# Designing a minibinder for a cyclophilin TM1367-like domain-containing protein

Target sequence: MKIRITAGTVSVEAELASTPCAGAVAGVLPVTTSPNEWGDEFYFEVPVHMPLDNTATREVKAGDIGYWPPGNAVAIFFGPTPLSTGQDPVPASEVNIIGRITSDPGSLRNARGAGSIRLEPET

Starting binder: GEGEPEIEMSEEDLREFAKPMLFLSRRARRYLRRLMLGEDEEEIEELEEELSEQERRYARQIAESFRRLSRREQRFILRLLEEEEQ

This is the structural model for those sequences.
């Protein structure tokens, strides 16, 4: 499923996977909320309650979109987090991989400090 | 940028580092705090029965990530977790 992510004035294109967790997140779109920041990661709570599944991993890359069960949160990775030792993001604990940014994830660095983030179906 | 291997994080950097811990439920934060202290096995066992297997899994992963901090850094984070319990 194609989606658009808009943080402040910055928009990126993404695609959600077809997993049950990704489908649950897709089912609550559109979402507009205030993002939390954790280094080069936006995250925010969604009304989705899903356990870790077979996509669960701590090995993520810039552009990955995860679901983090401890906070019922979507996490959008666009660069290093406070746990990172290099340029790759390191999540606090495992996330389900639910999608990926298909445009340039690095553009989200220009959206840090944004008061809002919106996820919506593109078509 | 000025990465000296033994410089401890500032309090501002520690608050940023600890944000995921503060996002957890009160019970999960209490469990995480006990894992970081390595004390009070009776309370740990009680919390393990109250928490789901997945909640215990996350808390253990987060606790592992914080073990590499200095004692001062760990004490600061433990105080943050206590303040959020009150």
């Amino acid at each position: 499923m194609k989606i658009r992510i808009t943080a402040g004035t910055v928009s990126v294109e993404a695609e959600l996977a077809s997993t049950p967790c990704a489908g649950a997140v897709a089912g609550v779109l559109p979402v507009t909320t205030s993002p939390n920041e954790w280094g080069d990661e936006f995250y925010f709570e969604v009304p989705v309650h899903m356990p870790l599944d077979n996509t669960a991993t701590r090995e993520v890359k810039a552009g990955d979109i995860g679901y983090w069960p401890p906070g019922n949160a979507v996490a959008i990775f666009f660069g290093p987090t406070p746990l990172s030792t290099g340029q790759d993001p390191v999540p606090a604990s495992e996330v389900n991989i639910i999608g990926r940014i298909t445009s340039d994830p690095g553009s989200l660095r220009n959206a840090r400090g944004a008061g809002s983030i919106r996820l919506e179906p593109e078509t | 940028g000025e990465g000296e291997p033994e410089i401890e994080m500032s309090e501002e950097d520690l608050r940023e580092f600890a944000k995921p811990m503060l996002f957890l439920s009160r019970r999960a934060r209490r469990y995480l705090r006990r894992l970081m202290l390595g004390e009070d096995e009776e309370e740990i066992e009680e919390l393990e029965e109250e928490l789901s297997e997945q909640e215990r899994r996350y808390a253990r992963q987060i606790a592992e990530s914080f073990r590499r901090l200095s004692r001062r850094e760990q004490r600061f984070i433990l105080r943050l977790l206590e303040e959020e319990e009150q």

Every structure here, and every gain, loss or tie in binding, is computed rather than measured.

## Helix 4 and its surroundings

Is phenylalanine in place of both Tyr58 and Ile62 favourable for binding? In the binder's helix 4, Tyr58 rests on target Pro70, while Ile62 grazes target Ala92 and Ser93.

Prediction: No, unfavourable. Phe58 adds contacts with target Trp68 and Ser93, and Phe62 only brushes Ala92, but the binder loses hydrogen bonds to the backbone of target Leu52 and Leu83. Neither substitution can be blamed separately.

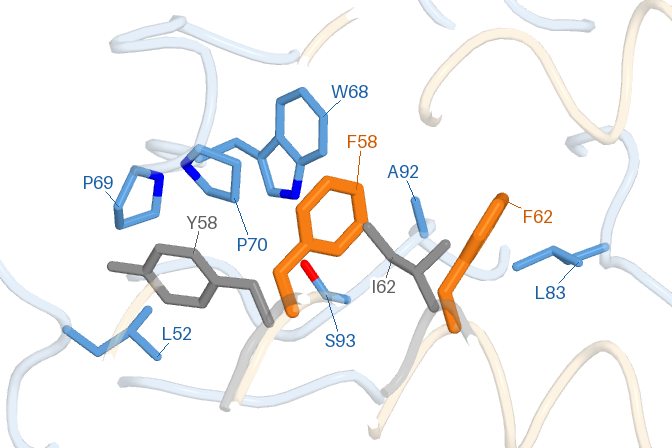
Phenylalanine at binder positions 58 and 62 near target Trp68, Pro70, Ala92 and Ser93, with old side chains gray, new ones orange and target residues blue. Dashes in these pictures mark polar contacts in a single prediction; some don't hold up in repeat predictions, and the text doesn't count them.

Does glutamate in place of Gln54, with threonine in place of Tyr58, sacrifice binding strength? Gln54, also in helix 4, lies against target Pro51 and Leu52 and hydrogen-bonds to the latter's backbone; Tyr58 meets target Pro70.

Prediction: No, strength improves, and this variant becomes the current lead. Glu54 keeps the same contacts, while Thr58 sits against target Ser93. A smaller residue may fit better at 58, though the credit belongs to the pair.

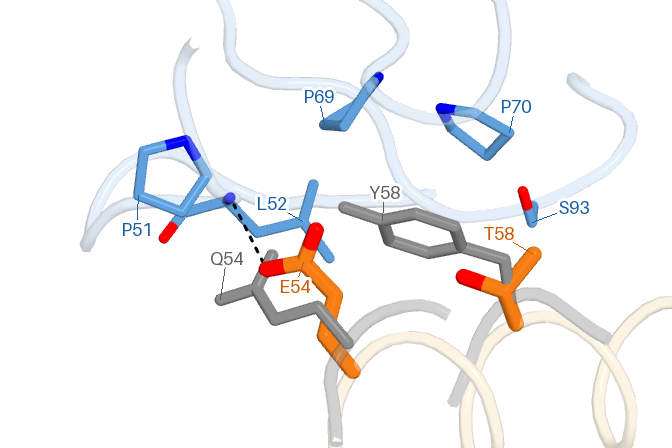
Glutamate in place of Gln54 and threonine in place of Tyr58, with target Pro51, Leu52, Pro70 and Ser93.

What is the expected effect of serine in place of Ile62, which only skims target Ala92 and Ser93?

Prediction: Much weaker binding. The binder can no longer be placed reliably on the target. Isoleucine's sparse contacts do not explain this, although its nonpolar bulk may support the surrounding structure.

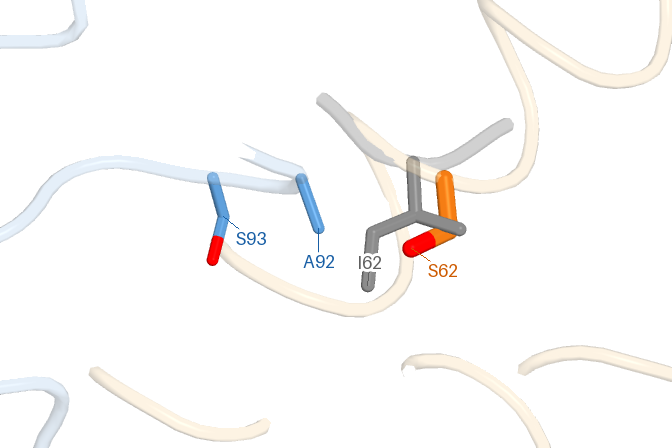
Serine in place of Ile62, beside target Ala92 and Ser93.

Is arginine in place of Glu49 bad news for binding? This helix 3 residue has no lasting contact with the target.

Prediction: Neither good nor bad, so the current lead stays. Arg49 is equally uninvolved, which probably makes the charge reversal harmless, although binder Thr58 slips off target Ser93.

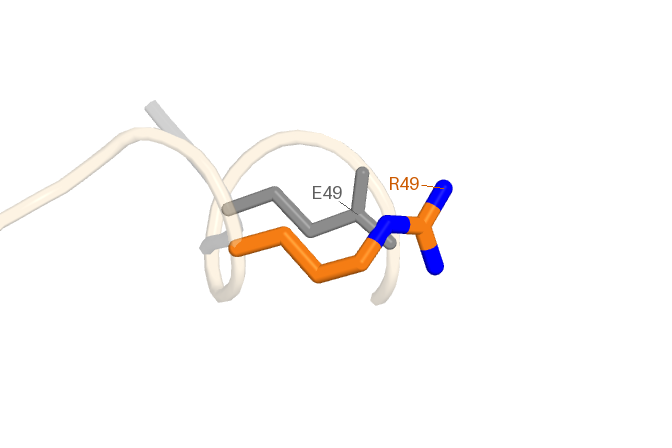
Arginine in place of Glu49, with no target residue near enough to draw.

Is methionine in place of Leu24, with leucine in place of Arg57, a favourable change? Leu24, in a binder loop, touches target Pro70; Arg57, in helix 4, forms a salt bridge with target Glu94.

Prediction: No, strongly unfavourable. Met24 meets target Trp68 instead, and Leu57 hardly reaches Glu94. Binder Gln61 also loses a hydrogen bond to Glu94. Leaving that acid without its partners is a plausible cause, but the methionine may contribute.

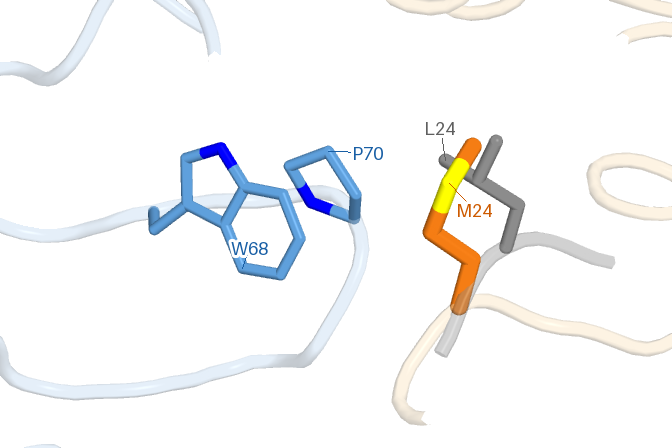
Methionine in place of Leu24, with target Trp68 and Pro70.

## Helix 1 near target Trp38

Does leucine in place of Glu16 sacrifice strength? This helix 1 residue makes a backbone hydrogen bond with target Trp38.

Prediction: No, strength is about the same, and the current lead is kept. Leu16 retains the bond, which presumably has no need of an acidic side chain, and binder Lys19 gains one to target Asn36.

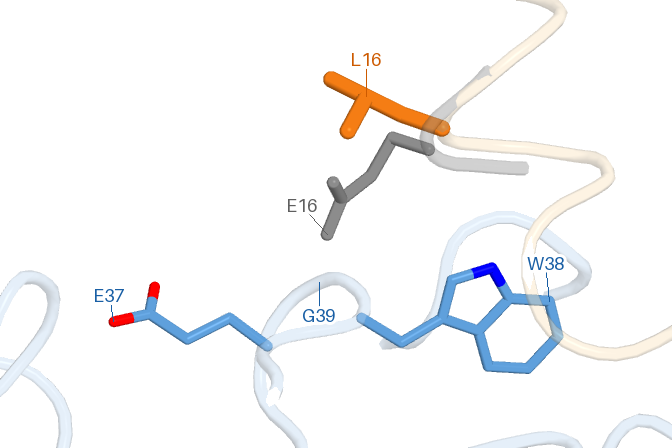
Leucine in place of Glu16, near target Glu37, Trp38 and Gly39.

What should we expect from arginine in place of Lys19, a helix 1 residue in glancing contact with target Glu37 and Tyr43?

Prediction: No appreciable effect on binding, so lysine stays. Arg19 hydrogen-bonds to the backbone of Glu37, but such a peripheral bond may be worth little more than a bond to water.

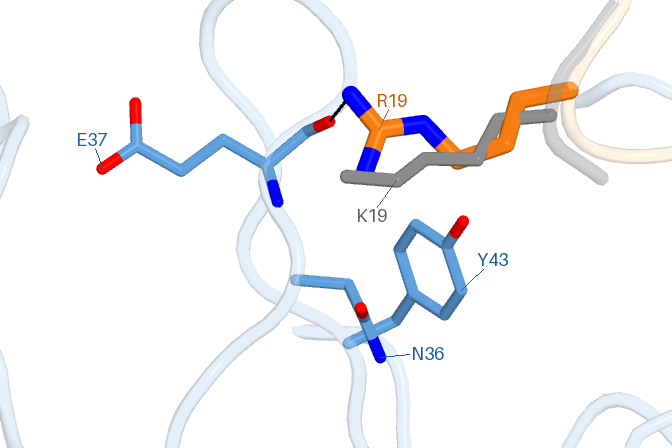
Arginine in place of Lys19, with target Asn36, Glu37 and Tyr43.

Is tryptophan in place of Glu16, with asparagine in place of Gln61, bad news? Glu16 has its backbone bond to target Trp38. Gln61, in helix 4, nestles against target Arg58, Ser93 and Glu94, hydrogen-bonding to both backbone and side chain of Glu94.

Prediction: Yes, very bad news for binding. The binder shifts, with Trp16 against target Asn36, Trp38 and Tyr43. The shorter Asn61 keeps the bond to Glu94's backbone but misses its side chain. Either substitution could be responsible.

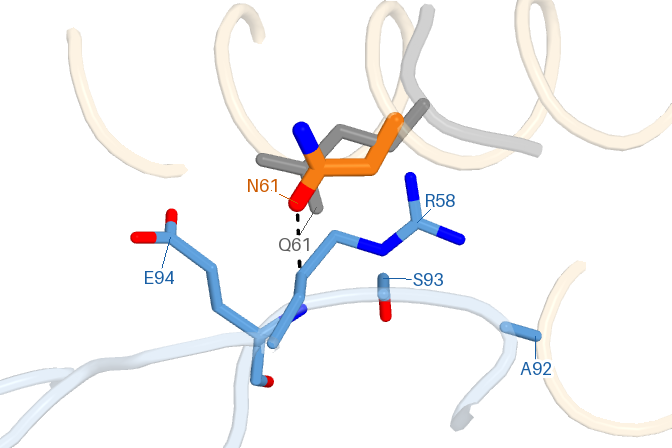
Asparagine in place of Gln61, with target Arg58, Ser93 and Glu94.

## Helix 4 along the target's loops

Is phenylalanine in place of Glu54 favourable? Glu54 touches target Pro51 and Leu52 and hydrogen-bonds to the Leu52 backbone.

Prediction: No, highly unfavourable for binding. Phe54 lies against target Leu52, Pro69 and Pro70, but the hydrogen bond is gone. Nonpolar contact apparently cannot replace the polar link that glutamine and glutamate both provide.

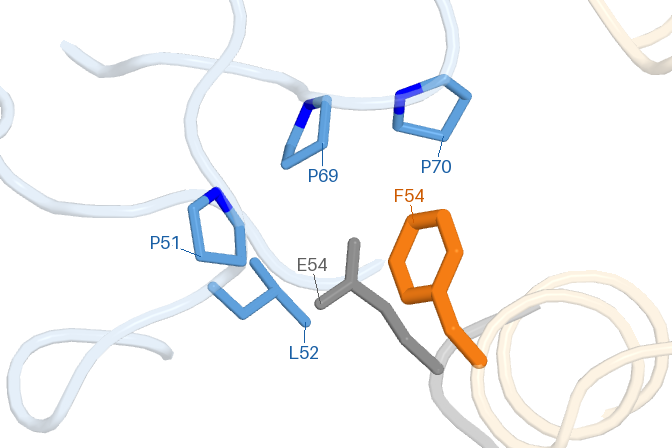
Phenylalanine in place of Glu54, among target Pro51, Leu52, Pro69 and Pro70.

Does glutamate in place of Gln61, which bonds to the backbone and side chain of target Glu94, sacrifice strength?

Prediction: Yes, a great deal. Glu61 preserves the packing and the backbone bond, but sets a negative charge beside Glu94. With shape almost unchanged, the likely cause is the exchange of a hydrogen-bond donor for a repelling charge.

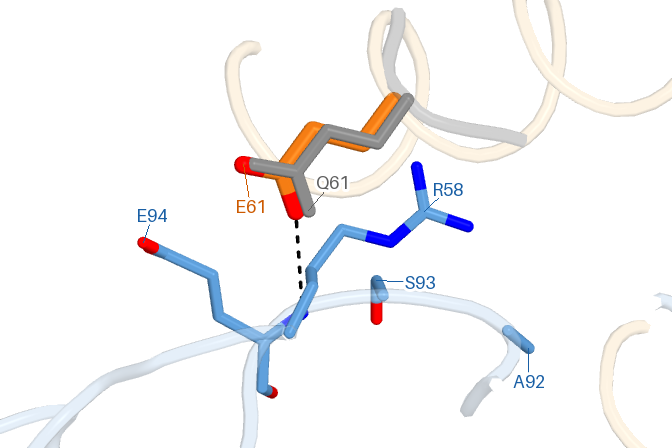
Glutamate in place of Gln61, with target Arg58, Ser93 and Glu94.

What is the expected effect of phenylalanine in place of Gln61, the same hydrogen-bonding partner of target Glu94?

Prediction: Sharply diminished binding. Phe61 still touches target Arg58, Ser93 and Glu94, but makes neither hydrogen bond. Filling the space seems insufficient in this polar spot.

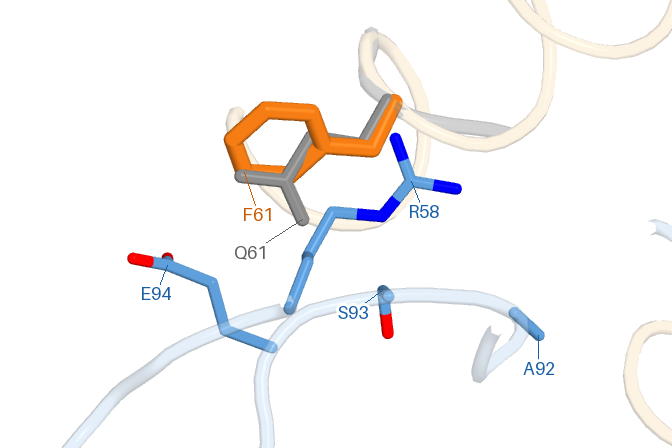
Phenylalanine in place of Gln61, against target Arg58, Ser93 and Glu94.

Is methionine in place of Ile62, with its faint contacts to target Ala92 and Ser93, bad news?

Prediction: No, it is good news for binding, and this variant becomes the current lead. Met62 also reaches target Trp68, though only lightly. Binder Glu64 gains a salt bridge to target Arg58, and binder Phe23 takes over from Leu24 on target Pro70. A flexible nonpolar chain may let the whole interface settle better.

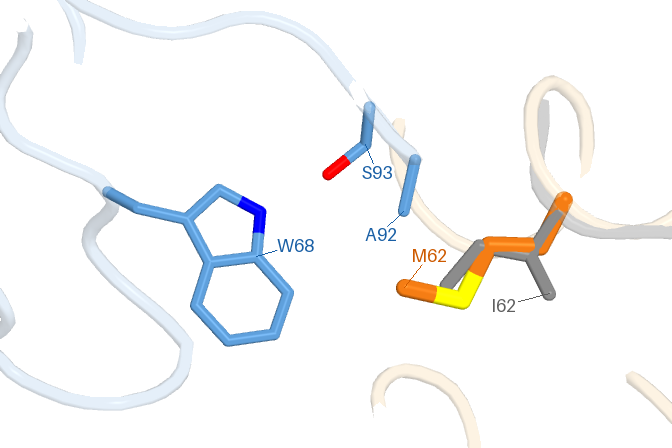
Methionine in place of Ile62, near target Trp68, Ala92 and Ser93.

## The aromatic patch and the Glu94 loop

Is tyrosine in place of both Glu16 and Thr58 favourable? Glu16 now rests on target Trp38 and hydrogen-bonds to it and to the Gly39 backbone; Thr58 touches target Ser93.

Prediction: No, very unfavourable for binding. The binder repositions: Tyr16 lands on target Tyr43 and Trp68, Tyr58 scarcely meets target Pro70, and binder Pro20 leaves target Trp38 and Ala92. Both variants with a ring at 16 shift the pose, which suggests crowding, but each carries a second substitution.

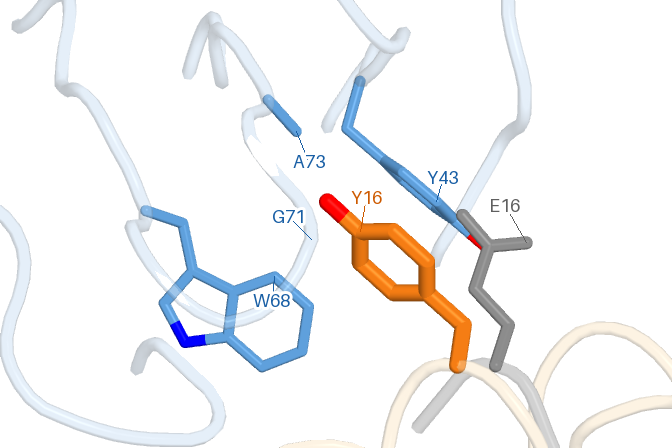
Tyrosine in place of Glu16 near target Tyr43, Trp68 and Gly71, with the old binder overlaid on the new pose.

Does leucine in place of Phe23, with valine in place of Arg57, sacrifice strength? Phe23, in helix 1, covers target Tyr43, Trp68, Pro70 and Gly71; Arg57 pairs with target Glu94.

Prediction: Yes, heavily. Leu23 reaches only Tyr43 and Trp68, and Val57 has no stable contact. Binder Gln61 loses its bond to the Glu94 side chain, and the salt bridge to target Arg58 breaks. Reduced packing and lost charge pairing could both matter.

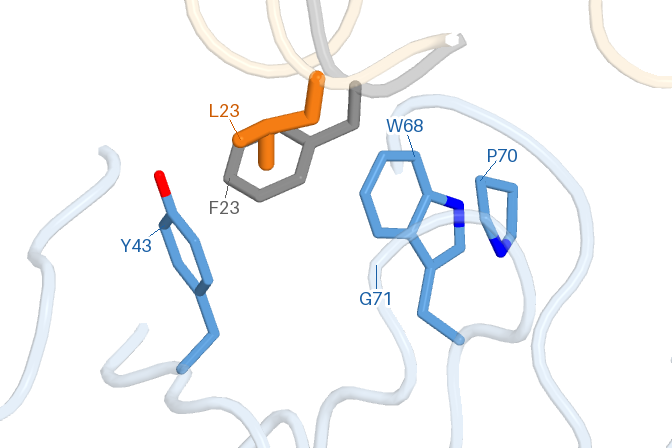
Leucine in place of Phe23, with target Tyr43, Trp68, Pro70 and Gly71.

What should we expect from leucine in place of Gln61, which touches target Arg58 and Ser93 and bonds to Glu94?

Prediction: Diminished binding. Leu61 retains only the Ser93 contact. Every replacement tried here loses the bond to the Glu94 side chain, suggesting that both glutamine's reach and its amide are needed.

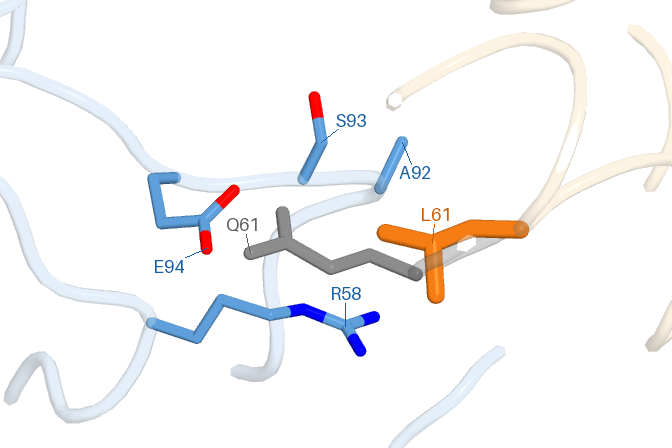
Leucine in place of Gln61, near target Arg58, Ser93 and Glu94.

Is tryptophan in place of Arg57, the salt-bridge partner of target Glu94, bad news?

Prediction: Yes, binding suffers. Trp57 lies against Glu94 and hydrogen-bonds to it, but has no charge, and binder Gln61 loses its bond to that side chain, as in every variant lacking Arg57. Arginine probably both neutralises the acid and positions it for glutamine.

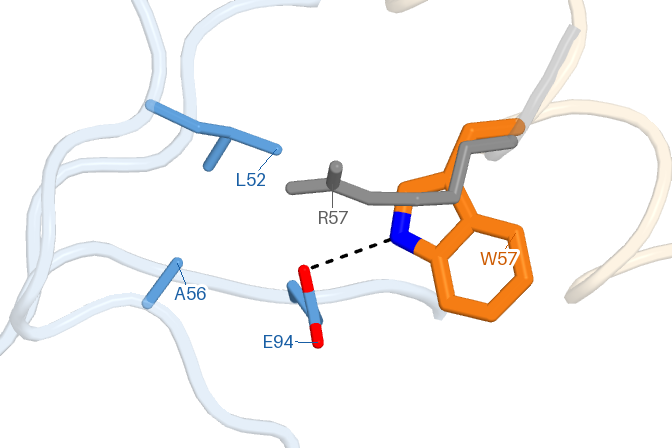
Tryptophan in place of Arg57, with target Leu52, Ala56 and Glu94.

## The nonpolar face of helix 1

Is methionine in place of Pro20 favourable? This helix 1 proline sits against target Trp38, Trp68 and Ala92.

Prediction: Yes, favourable for binding, and this variant becomes the current lead. Met20 spans target Trp38, Tyr43 and Trp68. Binder Ile7 and Met9 settle onto the target's Pro82–Leu83 loop, while binder Glu16 gives up its bonds to Trp38 and Gly39. Methionine probably moulds well to the rings, and removing proline may relax the helix.

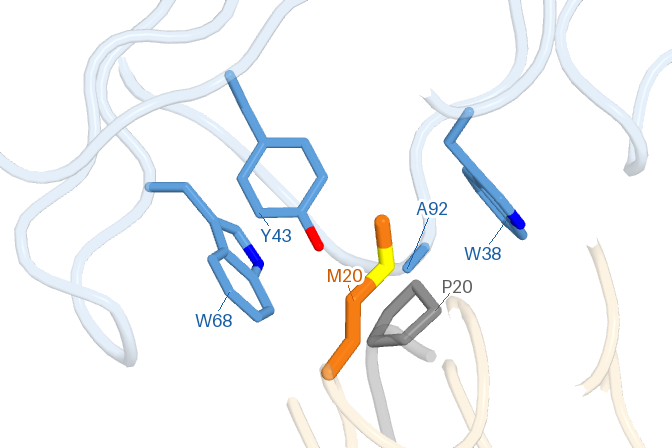
Methionine in place of Pro20, among target Trp38, Tyr43, Trp68 and Ala92.

Does tryptophan in place of Phe17, a helix 1 residue now touching target Trp38 and Ala92, sacrifice strength?

Prediction: No, strength is roughly preserved, and the current lead stands. Trp17 keeps Trp38 and trades Ala92 for target Leu83, so either ring seems adequate.

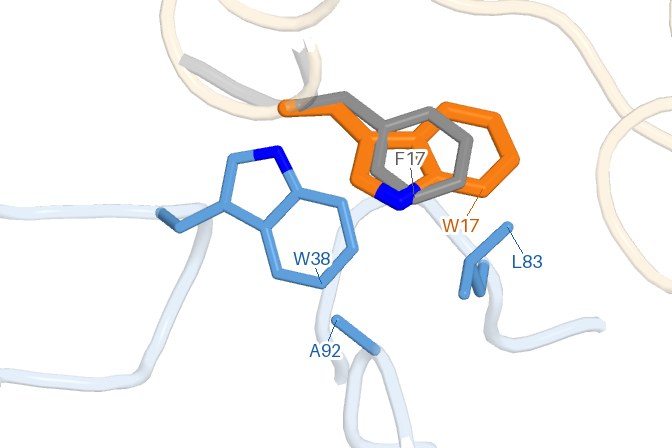
Tryptophan in place of Phe17, with target Trp38, Leu83 and Ala92.

## The whole interface

The best design overall carries methionine in place of Pro20 and Ile62, glutamate in place of Gln54, and threonine in place of Tyr58. It is predicted to bind far better than the starting binder, with a confidently modelled interface.

Final binder: GEGEPEIEMSEEDLREFAKMMLFLSRRARRYLRRLMLGEDEEEIEELEEELSEEERRTARQMAESFRRLSRREQRFILRLLEEEEQ

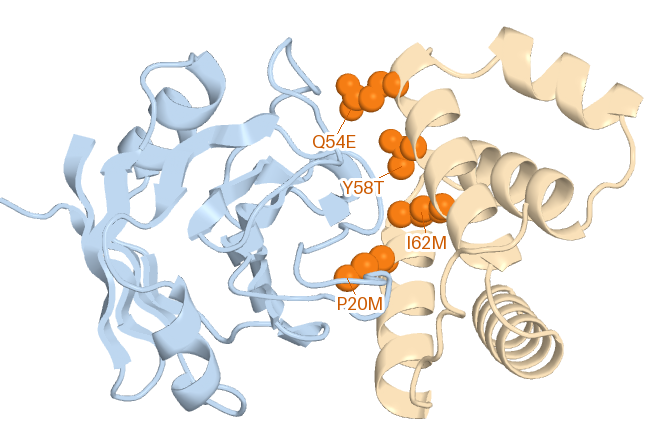
The final complex, with the target pale blue, the binder pale orange and side chains that differ from the start as orange spheres.

The predictions favour nonpolar cover for the target's Trp38, Tyr43 and Trp68: methionine at binder position 20, flanked by a ring at 17 and by Phe23, which is never changed alone. Methionine is also preferred at 62, while binder Ile7 and Met9 cover the target's Pro82–Leu83 loop.

Along helix 4, they favour Arg57 and Gln61 as partners for target Glu94, and a polar residue at 54 that can bond to the target's Leu52 backbone. Threonine suits binder position 58, at least alongside Glu54. Positions 19 and 49 tolerate arginine without predicted gain.

The predictions argue against an acid or a nonpolar residue at 61, removing the charge at 57, phenylalanine at 54 and serine at 62. Rings at 16 and 58 are also suspect, though that evidence comes only from paired substitutions.